Client: The target is a DUF1292 domain-containing protein.

Target sequence: MTVSIMDAAMTYTKEDGYVGKVQFSVEGHAHEYEITLHSKRGTDWGYGLFFLNESGKEEQLEQVEDELEENDELFDQLVQAAKDKLAP

Starting nanobody: EVQLVESGGGLVKPGGSLRLSCAASGFTFDDYWMAWFRQAPGKEREFVSAIYGDDVPYYADSVKGRFTISRDNAKNSLYLQMNSLRAEDTAVYYCARTDRTGGFTSARNYDYWGQGTLVTVSS

Computed backbone of the complex, before any changes:
């Protein structure tokens, strides 16, 4: 699965921990995605996957979720992209 | 014994409002993700909204701008304020929790569910 990162952001607060977003496209998919990323300590991450603008094919969204669960390198790439935007 | 009990469902006309509540017990409420899912007749359970921490809410595109999720950790309660209701919002609404570090929009990642409360939007 070929992913192109379009934008990323992350913030940290004591109350919410790390809260990030990454907007990305998937080669061959009809619509773009946004992943939201959450971690209290920066080590264990929860995520939400959404269509970025317009709802696309739910089947394609499910394919991306499956890949994120199976491909640790892809997930870490998305997390790192957001972490790179965290203010010092 | 984890329990989630939804309330506040009912019959409402299009354009109306309802406020759902979920009373939680049996666990440390603020350690968990809380979410609302819904299931319309003949359809699979779908993600509506989730809240992380005190003030980090997420919404399905179909409800953005109309629904507001909130939680009150002192009362162990989760809420869903539903405004500008439409016929397609008709469903059984479920409160759910998860302690997992995976996807929070997937129903399979939620370990406890309430019994549901019915919302009917009809003329």
């Amino acid at each position: 699965m070929t992913v192109s990162i379009m934008d990323a952001a992350m913030t940290y607060t004591k109350e919410d921990g790390y809260v990030g977003k990454v907007q990305f496209s998937v080669e061959g998919h009809a619509h773009e995605y946004e992943i939201t990323l959450h971690s209290k300590r920066g080590t264990d991450w929860g995520y939400g996957l959404f269509f970025l603008n317009e709802s696309g094919k739910e089947e394609q969204l499910e394919q991306v979720e499956d890949e994120l669960e199976e491909n640790d390198e892809l997930f870490d790439q998305l997390v790192q992209a957001a972490k790179d935007k965290l203010a010092p | 014994e984890v329990q989630l009990v939804e309330s506040g469902g009912g019959l409402v006309k299009p354009g109306g409002s309802l406020r759902l509540s979920c009373a939680a017990s049996g666990f440390t409420f603020d350690d968990y993700w809380m979410a609302w899912f819904r299931q319309a007749p003949g359809k699979e359970r779908e993600f509506v909204s989730a809240i992380y921490g005190d003030d980090v809410p997420y919404y399905a595109d179909s409800v953005k701008g109309r629904f507001t999720i909130s939680r009150d950790n002192a009362k162990n309660s989760l809420y869903l304020q539903m405004n500008s209701l439409r016929a397609e919002d008709t469903a059984v609404y479920y409160c759910a929790r998860t302690d997992r570090t995976g996807g929070f929009t997937s129903a399979r990642n939620y370990d406890y569910w309430g019994q549901g409360t019915l919302v009917t939007v009809s003329s």

Consultant: Every structure and binding outcome here is a computed prediction, with no experiment behind it.

Client: Would V56L+G103W+F104H be a step backward for this binder?

Consultant: Yes, predicted binding worsens. In the starting binder, Val56 rests on target Val19 and Gly103 grazes target Tyr47. Binder Phe104 lies against target Tyr47, Gly48 and Phe50, with a backbone hydrogen bond to Tyr47. The new design cannot be placed reliably, so its contacts offer no explanation. The starting sequence remains our template, the best design so far, on which edits are made.

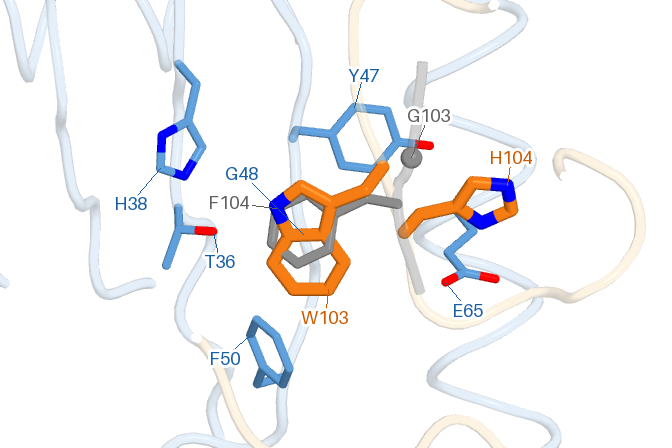
G103W and F104H overlaid on the earlier pose, with old side chains in gray, new ones in orange and target residues, including Tyr47, Gly48 and Phe50, in blue. These views use one predicted model apiece and draw its polar contacts as dashes; the discussion ignores those that don't recur across predictions.

Client: Hypothetically, would V56I make this binder worse at binding the target or better?

Consultant: Better, by prediction. This CDR2 side chain moves from target Val19 to target Asp16, and its extra carbon may fill the space more snugly. Elsewhere, binder framework residue Asp61 gains a hydrogen bond to target Ser55, and binder Thr101 meets target Trp45. V56I joins the template.

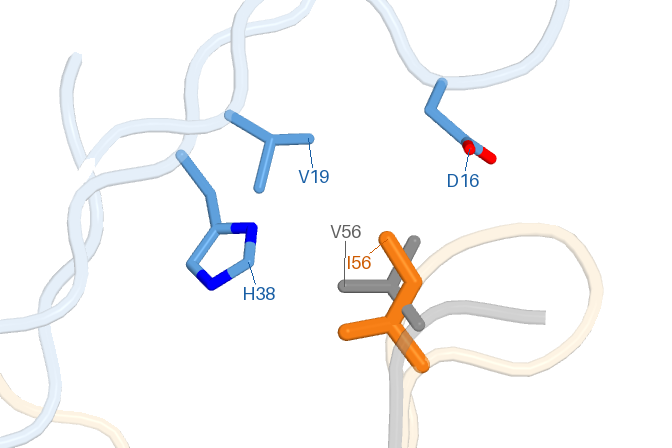
V56I beside target Asp16, Val19 and His38.

Client: Before I put G53E on the order sheet, does it hurt binding?

Consultant: Yes, modelled binding suffers badly. Gly53 in CDR2 only brushes target Asp16, and with glutamate there the binder finds no dependable pose. Plausibly there is little room for a side chain, especially an acidic one next to an aspartate. The template keeps glycine.

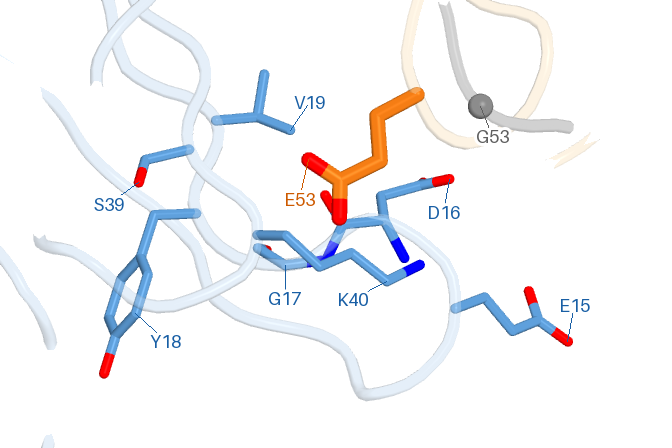
G53E overlaid on the earlier pose, near target Glu15, Asp16 and Lys40.

Client: Is binding preserved, improved, or reduced following G103S?

Consultant: Improved, in the prediction. Where Gly103 in CDR3 hardly reaches target Tyr47, serine settles against it. Serine also restricts the backbone more than glycine does, which might steady the loop. G103S is carried forward.

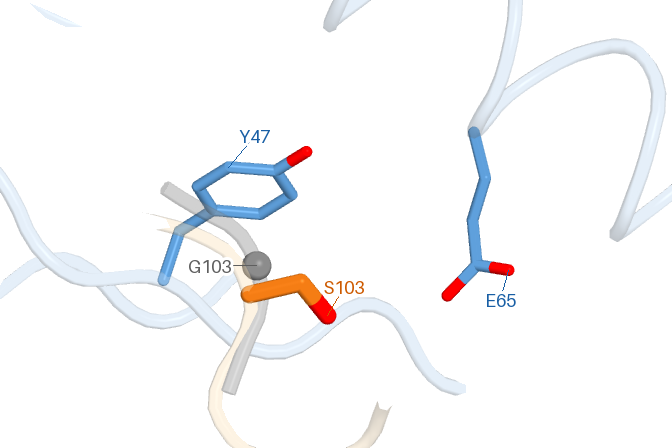
G103S with target Tyr47 and Glu65.

Client: What's the verdict on D55H+T101Y?

Consultant: Favourable: computed binding improves. In CDR2, Asp55 has no lasting contact, whereas His55 hydrogen-bonds to target Asp16, although binder Tyr52 loses its bond to that residue's backbone. In CDR3, Tyr101 offers target Asp44 and Trp45 a broader surface than threonine does. Removing an acid near an acid could help, as could adding the ring, but their shares can't be separated. Both enter the template.

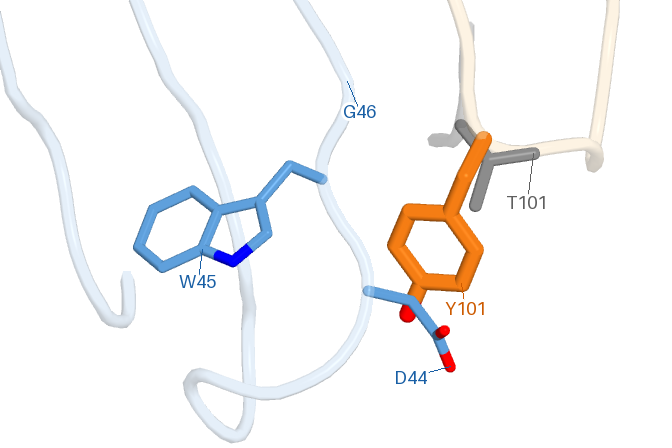
T101Y beside target Asp44, Trp45 and Gly46.

Client: Would Y52R+Y101D disrupt binding to the target?

Consultant: Yes, binding is predicted to weaken. Tyr52 in CDR2 leans on target His38, while arginine merely skims target Asp16 and Lys40. Binder Asp101 gives up target Trp45 and brings a negative charge close to target Asp44. Binder Ile56 also leaves target Asp16. Either edit could contribute, and neither is kept.

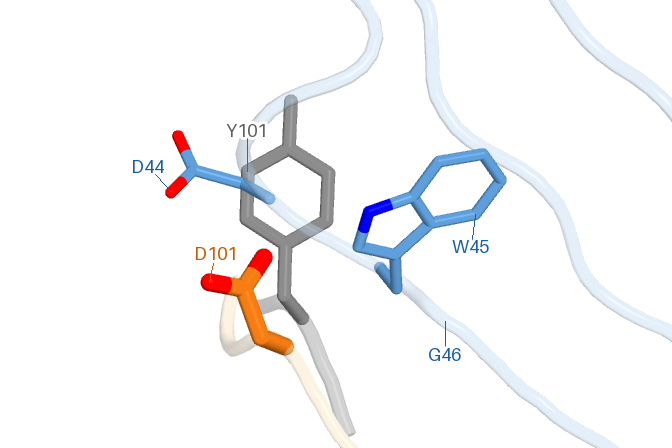
Y101D with target Asp44, Trp45 and Gly46.

Client: Would Y52R alone be a step backward?

Consultant: Yes, a large one in the model. Binder Arg52 still touches target His38, as tyrosine does, and even hydrogen-bonds to it, so the contacts don't explain the drop. Perhaps a rigid aromatic ring suits that histidine better than a flexible, charged chain. Tyr52 stays.

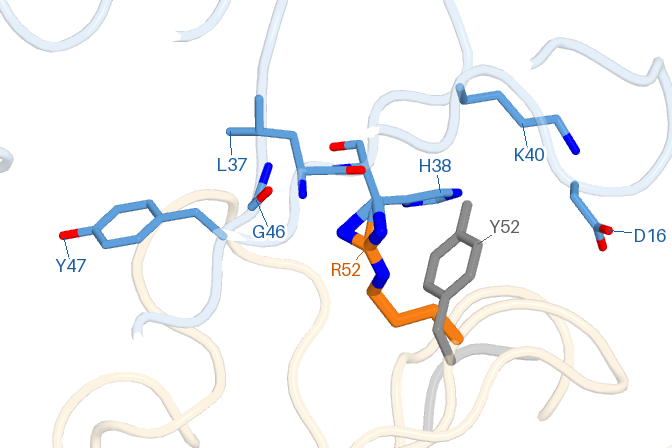
Y52R among target Asp16, His38 and Lys40.

Client: Would H55E+Y101T+R108K make binding worse or better?

Consultant: Worse, as predicted. Binder Glu55 loses histidine's hydrogen bond to target Asp16, and binder Thr101 keeps target Asp44 but not Trp45. In CDR3, Lys108 preserves arginine's salt bridge to target Glu69. The lost contacts cast suspicion on the first two edits, though neither is isolated. The template is unchanged.

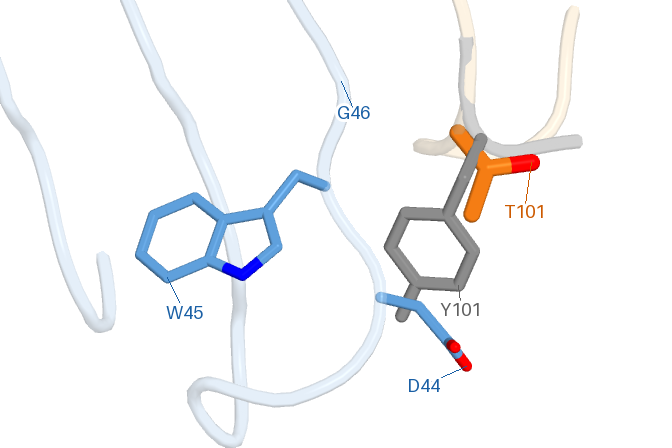
Y101T next to target Asp44, Trp45 and Gly46.

Client: Before I order F104Q, tell me: does it hurt binding?

Consultant: Yes, expected binding suffers greatly. Binder Gln104 still touches target Gly48 and Phe50, but its backbone hydrogen bond moves from target Tyr47 to Leu49. The pose shifts, and binder Ile56 comes away from target Asp16 and His38. The flat, nonpolar phenyl ring seems to hold CDR3 in register along the target strand. Phe104 stays.

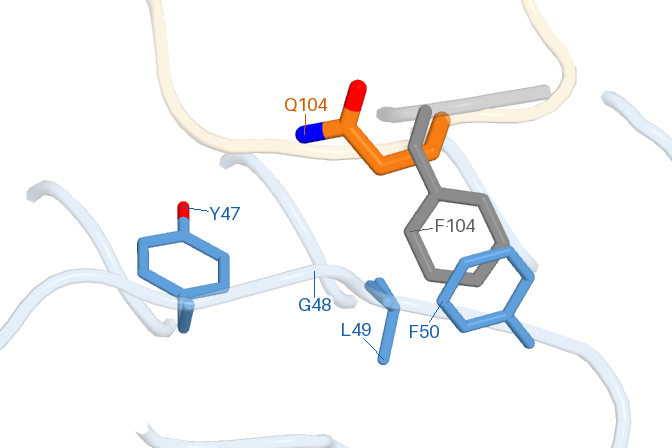
F104Q with target Tyr47, Gly48, Leu49 and Phe50, the old binder overlaid on the new pose.

Client: Is binding preserved, improved, or reduced with F104H?

Consultant: Sharply reduced, the prediction says. Binder His104 retains the backbone bond to target Tyr47, but sits against target Gly46 in place of Tyr47, Gly48 and Phe50. A smaller, more polar ring apparently cannot cover that patch as phenylalanine does. The edit is dropped.

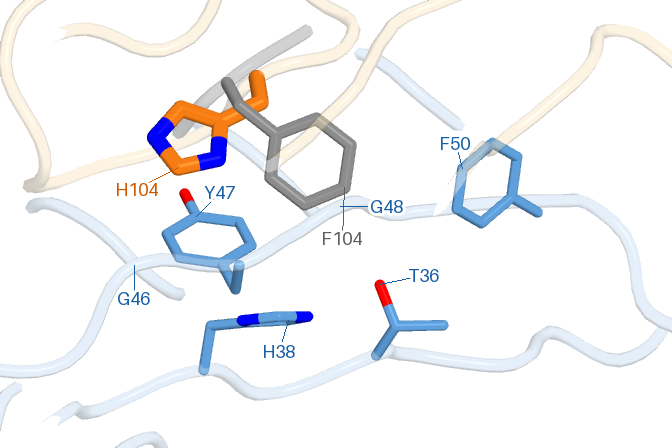
F104H near target Gly46, Tyr47, Gly48 and Phe50.

Client: What's the verdict on S103Y?

Consultant: Very unfavourable, with much weaker predicted binding. Binder Ser103 touches only target Tyr47, and tyrosine extends to Gly48, Leu49 and Glu65 as well. However, binder Thr105 loses its hydrogen bond to target Glu65, and binder Ile56 loses target His38. The bulky ring may win its contacts by unsettling the fit elsewhere. The template keeps serine.

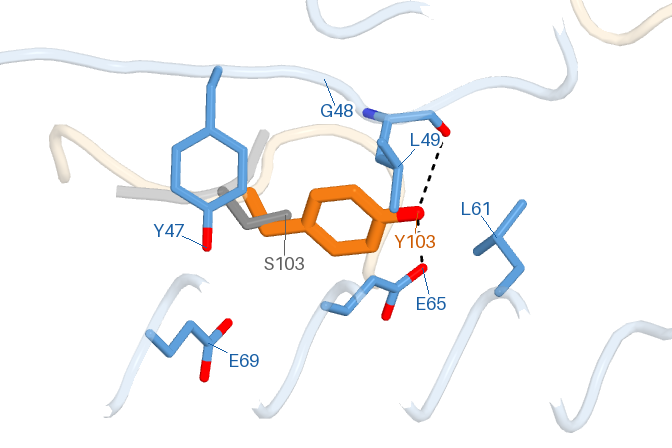
S103Y among target Tyr47, Gly48, Leu49 and Glu65.

Client: Would D31Y+Y58I+S103W disrupt binding?

Consultant: Yes, modelled binding is severely disrupted. Position 31 in CDR1 loses a faint touch on target Lys40. In CDR2, Ile58 keeps target His38 and Phe50 but lacks tyrosine's contact with Thr36 and hydrogen bond to His38. Binder Trp103 spreads from target Tyr47 to Ile35 and the helix carrying Glu65, Leu68 and Glu69, while binder Phe104 loses target Phe50. Crowding may again be involved, but the blame can't be divided. None is kept.

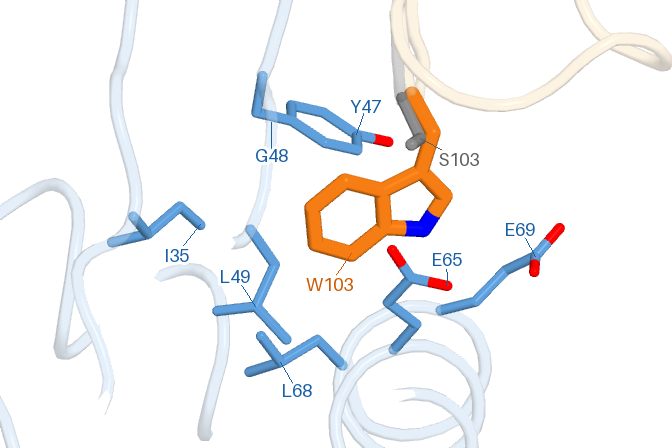
S103W with target Ile35, Tyr47, Leu49, Glu65, Leu68 and Glu69.

Client: Would S103T be a step backward for this binder?

Consultant: Yes, predicted binding worsens a great deal. Threonine touches target Tyr47 just as serine does, yet binder Thr105 loses its bond to target Glu65 and binder Ile56 parts from target His38. Branching right beside the backbone may be awkward in this loop, though that is only an inference. The template stands.

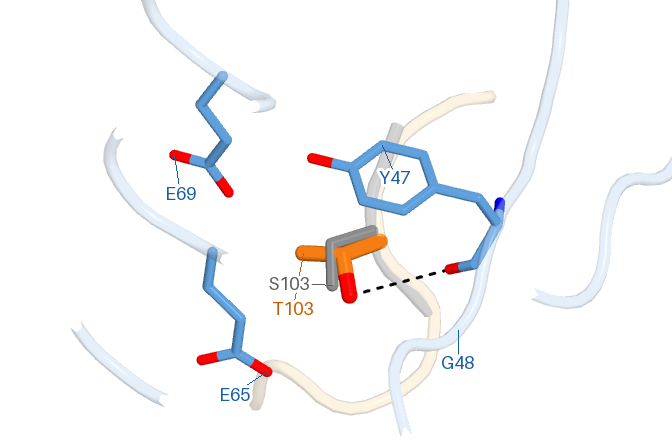
S103T beside target Tyr47, Gly48, Glu65 and Glu69.

Client: Hypothetically, would going back with I56V be worse or better?

Consultant: Much worse, by prediction. Binder Ile56 sits against target Asp16 and His38, whereas valine scarcely reaches target Asp16 and Val19. Together with the earlier V56I result, this suggests that the position needs enough length to meet the surface. Ile56 stays.

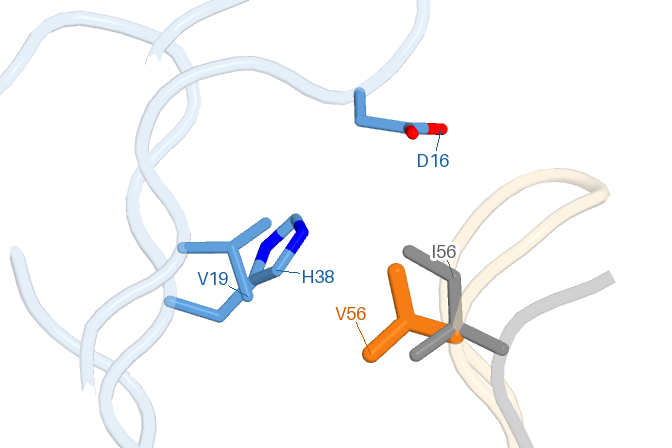
I56V with target Asp16, Val19 and His38.

Client: Before D54E+Y101D goes on the order sheet, does it hurt binding?

Consultant: No, it's essentially neutral in the model. In CDR2, either acid at position 54 lies near the like charge of target Glu15. Binder Asp101 is similarly close to target Asp44, but here keeps contact with both Asp44 and Trp45. Binder Tyr52 regains its bond to the backbone of target Asp16, possibly offsetting the repulsion. So a ring at 101 doesn't look indispensable. The template remains as it is.

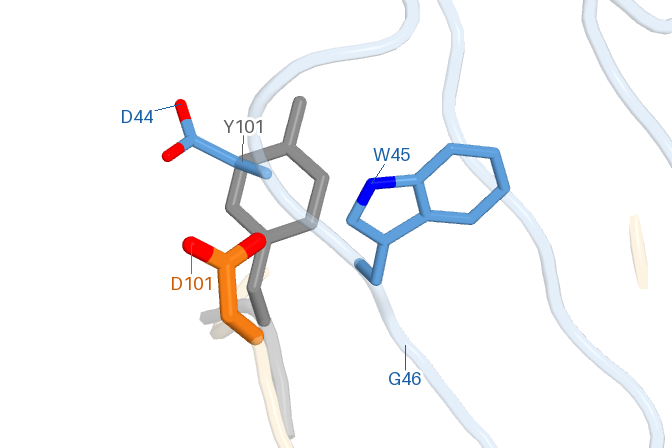
Y101D alongside target Asp44, Trp45 and Gly46.

Client: Is binding preserved, improved, or reduced following D31Q+S103I+F104Y?

Consultant: Greatly reduced, as computed, and the pose shifts. Binder Ile103 now forms backbone bonds with target Tyr47 and Gly48. Binder Tyr104 only touches Tyr47, losing phenylalanine's backbone bond and its contacts with target Gly48 and Phe50. Binder Gln31 has no stable partner, where aspartate grazes target Lys40. CDR3 appears to slip along the strand, and either of its edits could be responsible. All three are dropped.

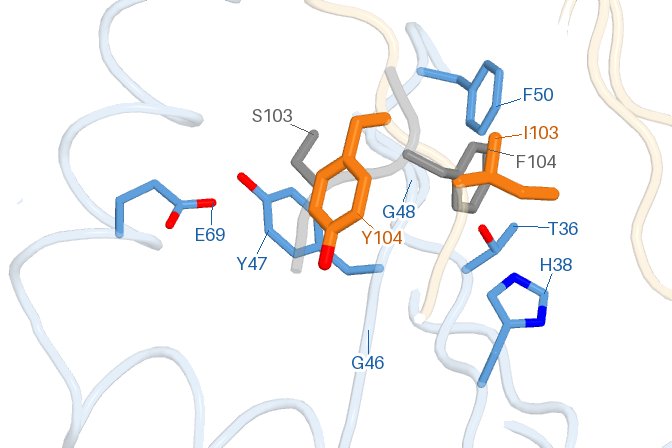
S103I and F104Y near target His38, Tyr47, Gly48 and Phe50.

Client: What's the verdict on W33H+H55R?

Consultant: Unfavourable, with far weaker binding expected. Binder Arg55 turns the hydrogen bond with target Asp16 into a salt bridge. But Trp33 in CDR1 rests on target His38, and the smaller histidine holds no steady contact. That same target residue also loses its packing with binder Tyr52 and its hydrogen bond with binder Tyr58. A salt bridge probably can't make up for loosening this aromatic cluster. Neither edit is kept.

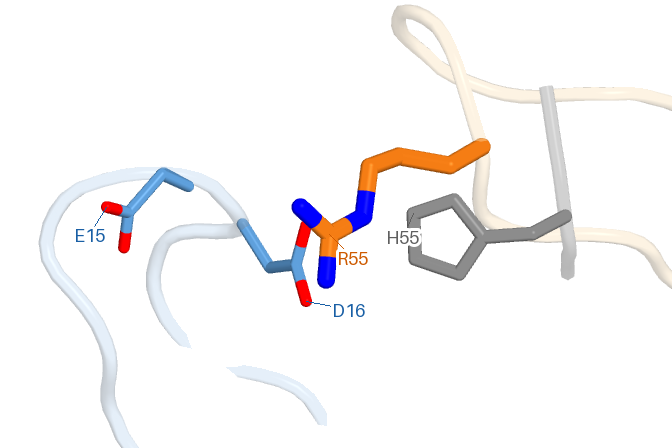
H55R beside target Glu15 and Asp16.

Client: Would I56Y+G102M+S103L disrupt binding to the target?

Consultant: No, it enhances predicted binding. Binder Tyr56 keeps isoleucine's contacts with target Asp16 and His38, adds Val19 and hydrogen-bonds to Asp16. In CDR3, Met102 retains glycine's backbone bond to target Tyr47 but not the one to Trp45. Binder Leu103 reaches target Glu65 as well as Tyr47, and binder Tyr101 gains target His38, Ser39 and Gly46.

The broader packing seems to outweigh the loss of hydrogen bonds, including those from binder His55 to target Asp16 and binder Thr105 to target Glu65. Losing the latter therefore can't by itself explain S103Y or S103T. No edit earns separate credit, and all three join the template.

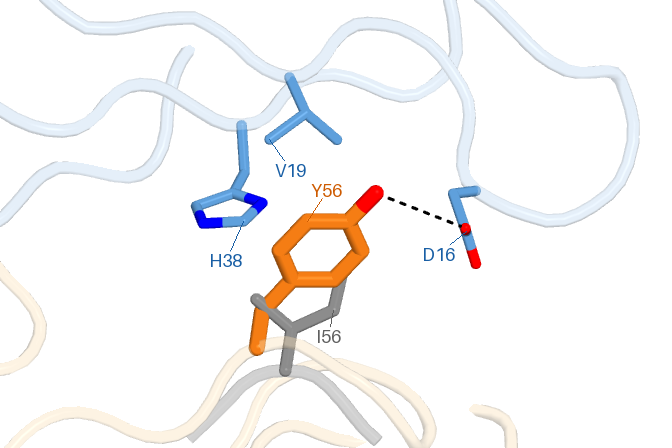
I56Y with target Asp16, Val19 and His38.

Client: Would Y101G+M102G+L103S be a step backward?

Consultant: Yes, modelled binding worsens. Binder Tyr101 covers target His38, Ser39, Asp44, Trp45 and Gly46, while glycine offers just a backbone hydrogen bond to Asp44. Binder Gly102 recovers the backbone bond to target Trp45, and binder Ser103 keeps target Tyr47 but loses Glu65. The added bonds apparently don't repay the lost packing and a more flexible loop. The template stands.

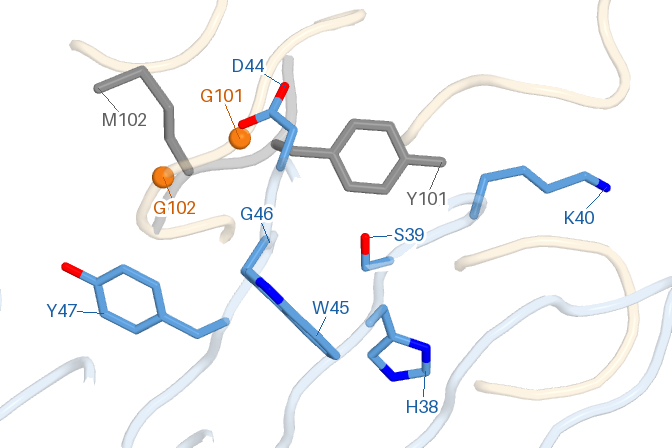
Y101G and M102G with target His38, Ser39, Asp44, Trp45, Gly46 and Tyr47.

Client: Which design comes out best overall?

Consultant: The template carrying D55H+V56Y+T101Y+G102M+G103L relative to the start. It is predicted to bind far better than the starting nanobody, with a confidently modelled interface.

Its sequence: EVQLVESGGGLVKPGGSLRLSCAASGFTFDDYWMAWFRQAPGKEREFVSAIYGDHYPYYADSVKGRFTISRDNAKNSLYLQMNSLRAEDTAVYYCARTDRYMLFTSARNYDYWGQGTLVTVSS

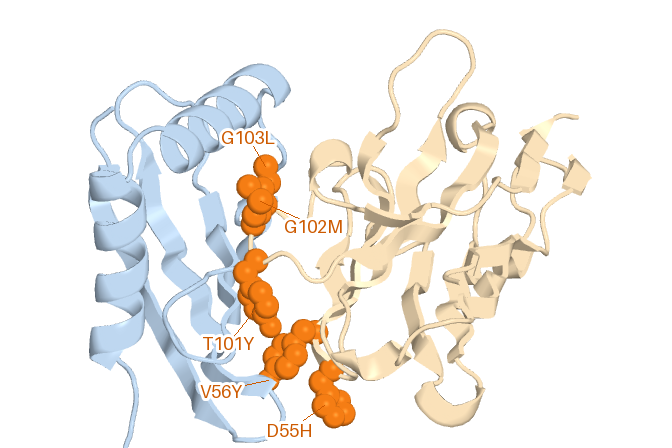
The whole final complex, with the target in pale blue, the binder in pale orange and side chains that differ from the start as orange spheres.

Client: So what does this target want from a binder?

Consultant: The predictions favour aromatic side chains over its strands. Binder Trp33, Tyr52, Tyr56, Tyr58 and Tyr101 gather around target His38, while binder Tyr58, Phe104 and Thr105 cover target Phe50. The backbone at binder positions 102 and 104 pairs with target Tyr47. Polar links complete the site, from binder Asp61 to target Ser55 and binder Arg108 to target Glu69.

Single edits give the firmest guidance on the binder: keep tyrosine at 52, glycine at 53 and phenylalanine at 104, and give 56 more reach than valine has. Tyrosine at 56 and 101 and methionine at 102 are supported only in combinations. Position 103 is selective, favouring serine over glycine and accepting leucine alongside other edits.

The predictions argue against aromatic or beta-branched residues at 103, polar replacements at 104, and new contacts that come at the cost of packing around target His38 and Phe50.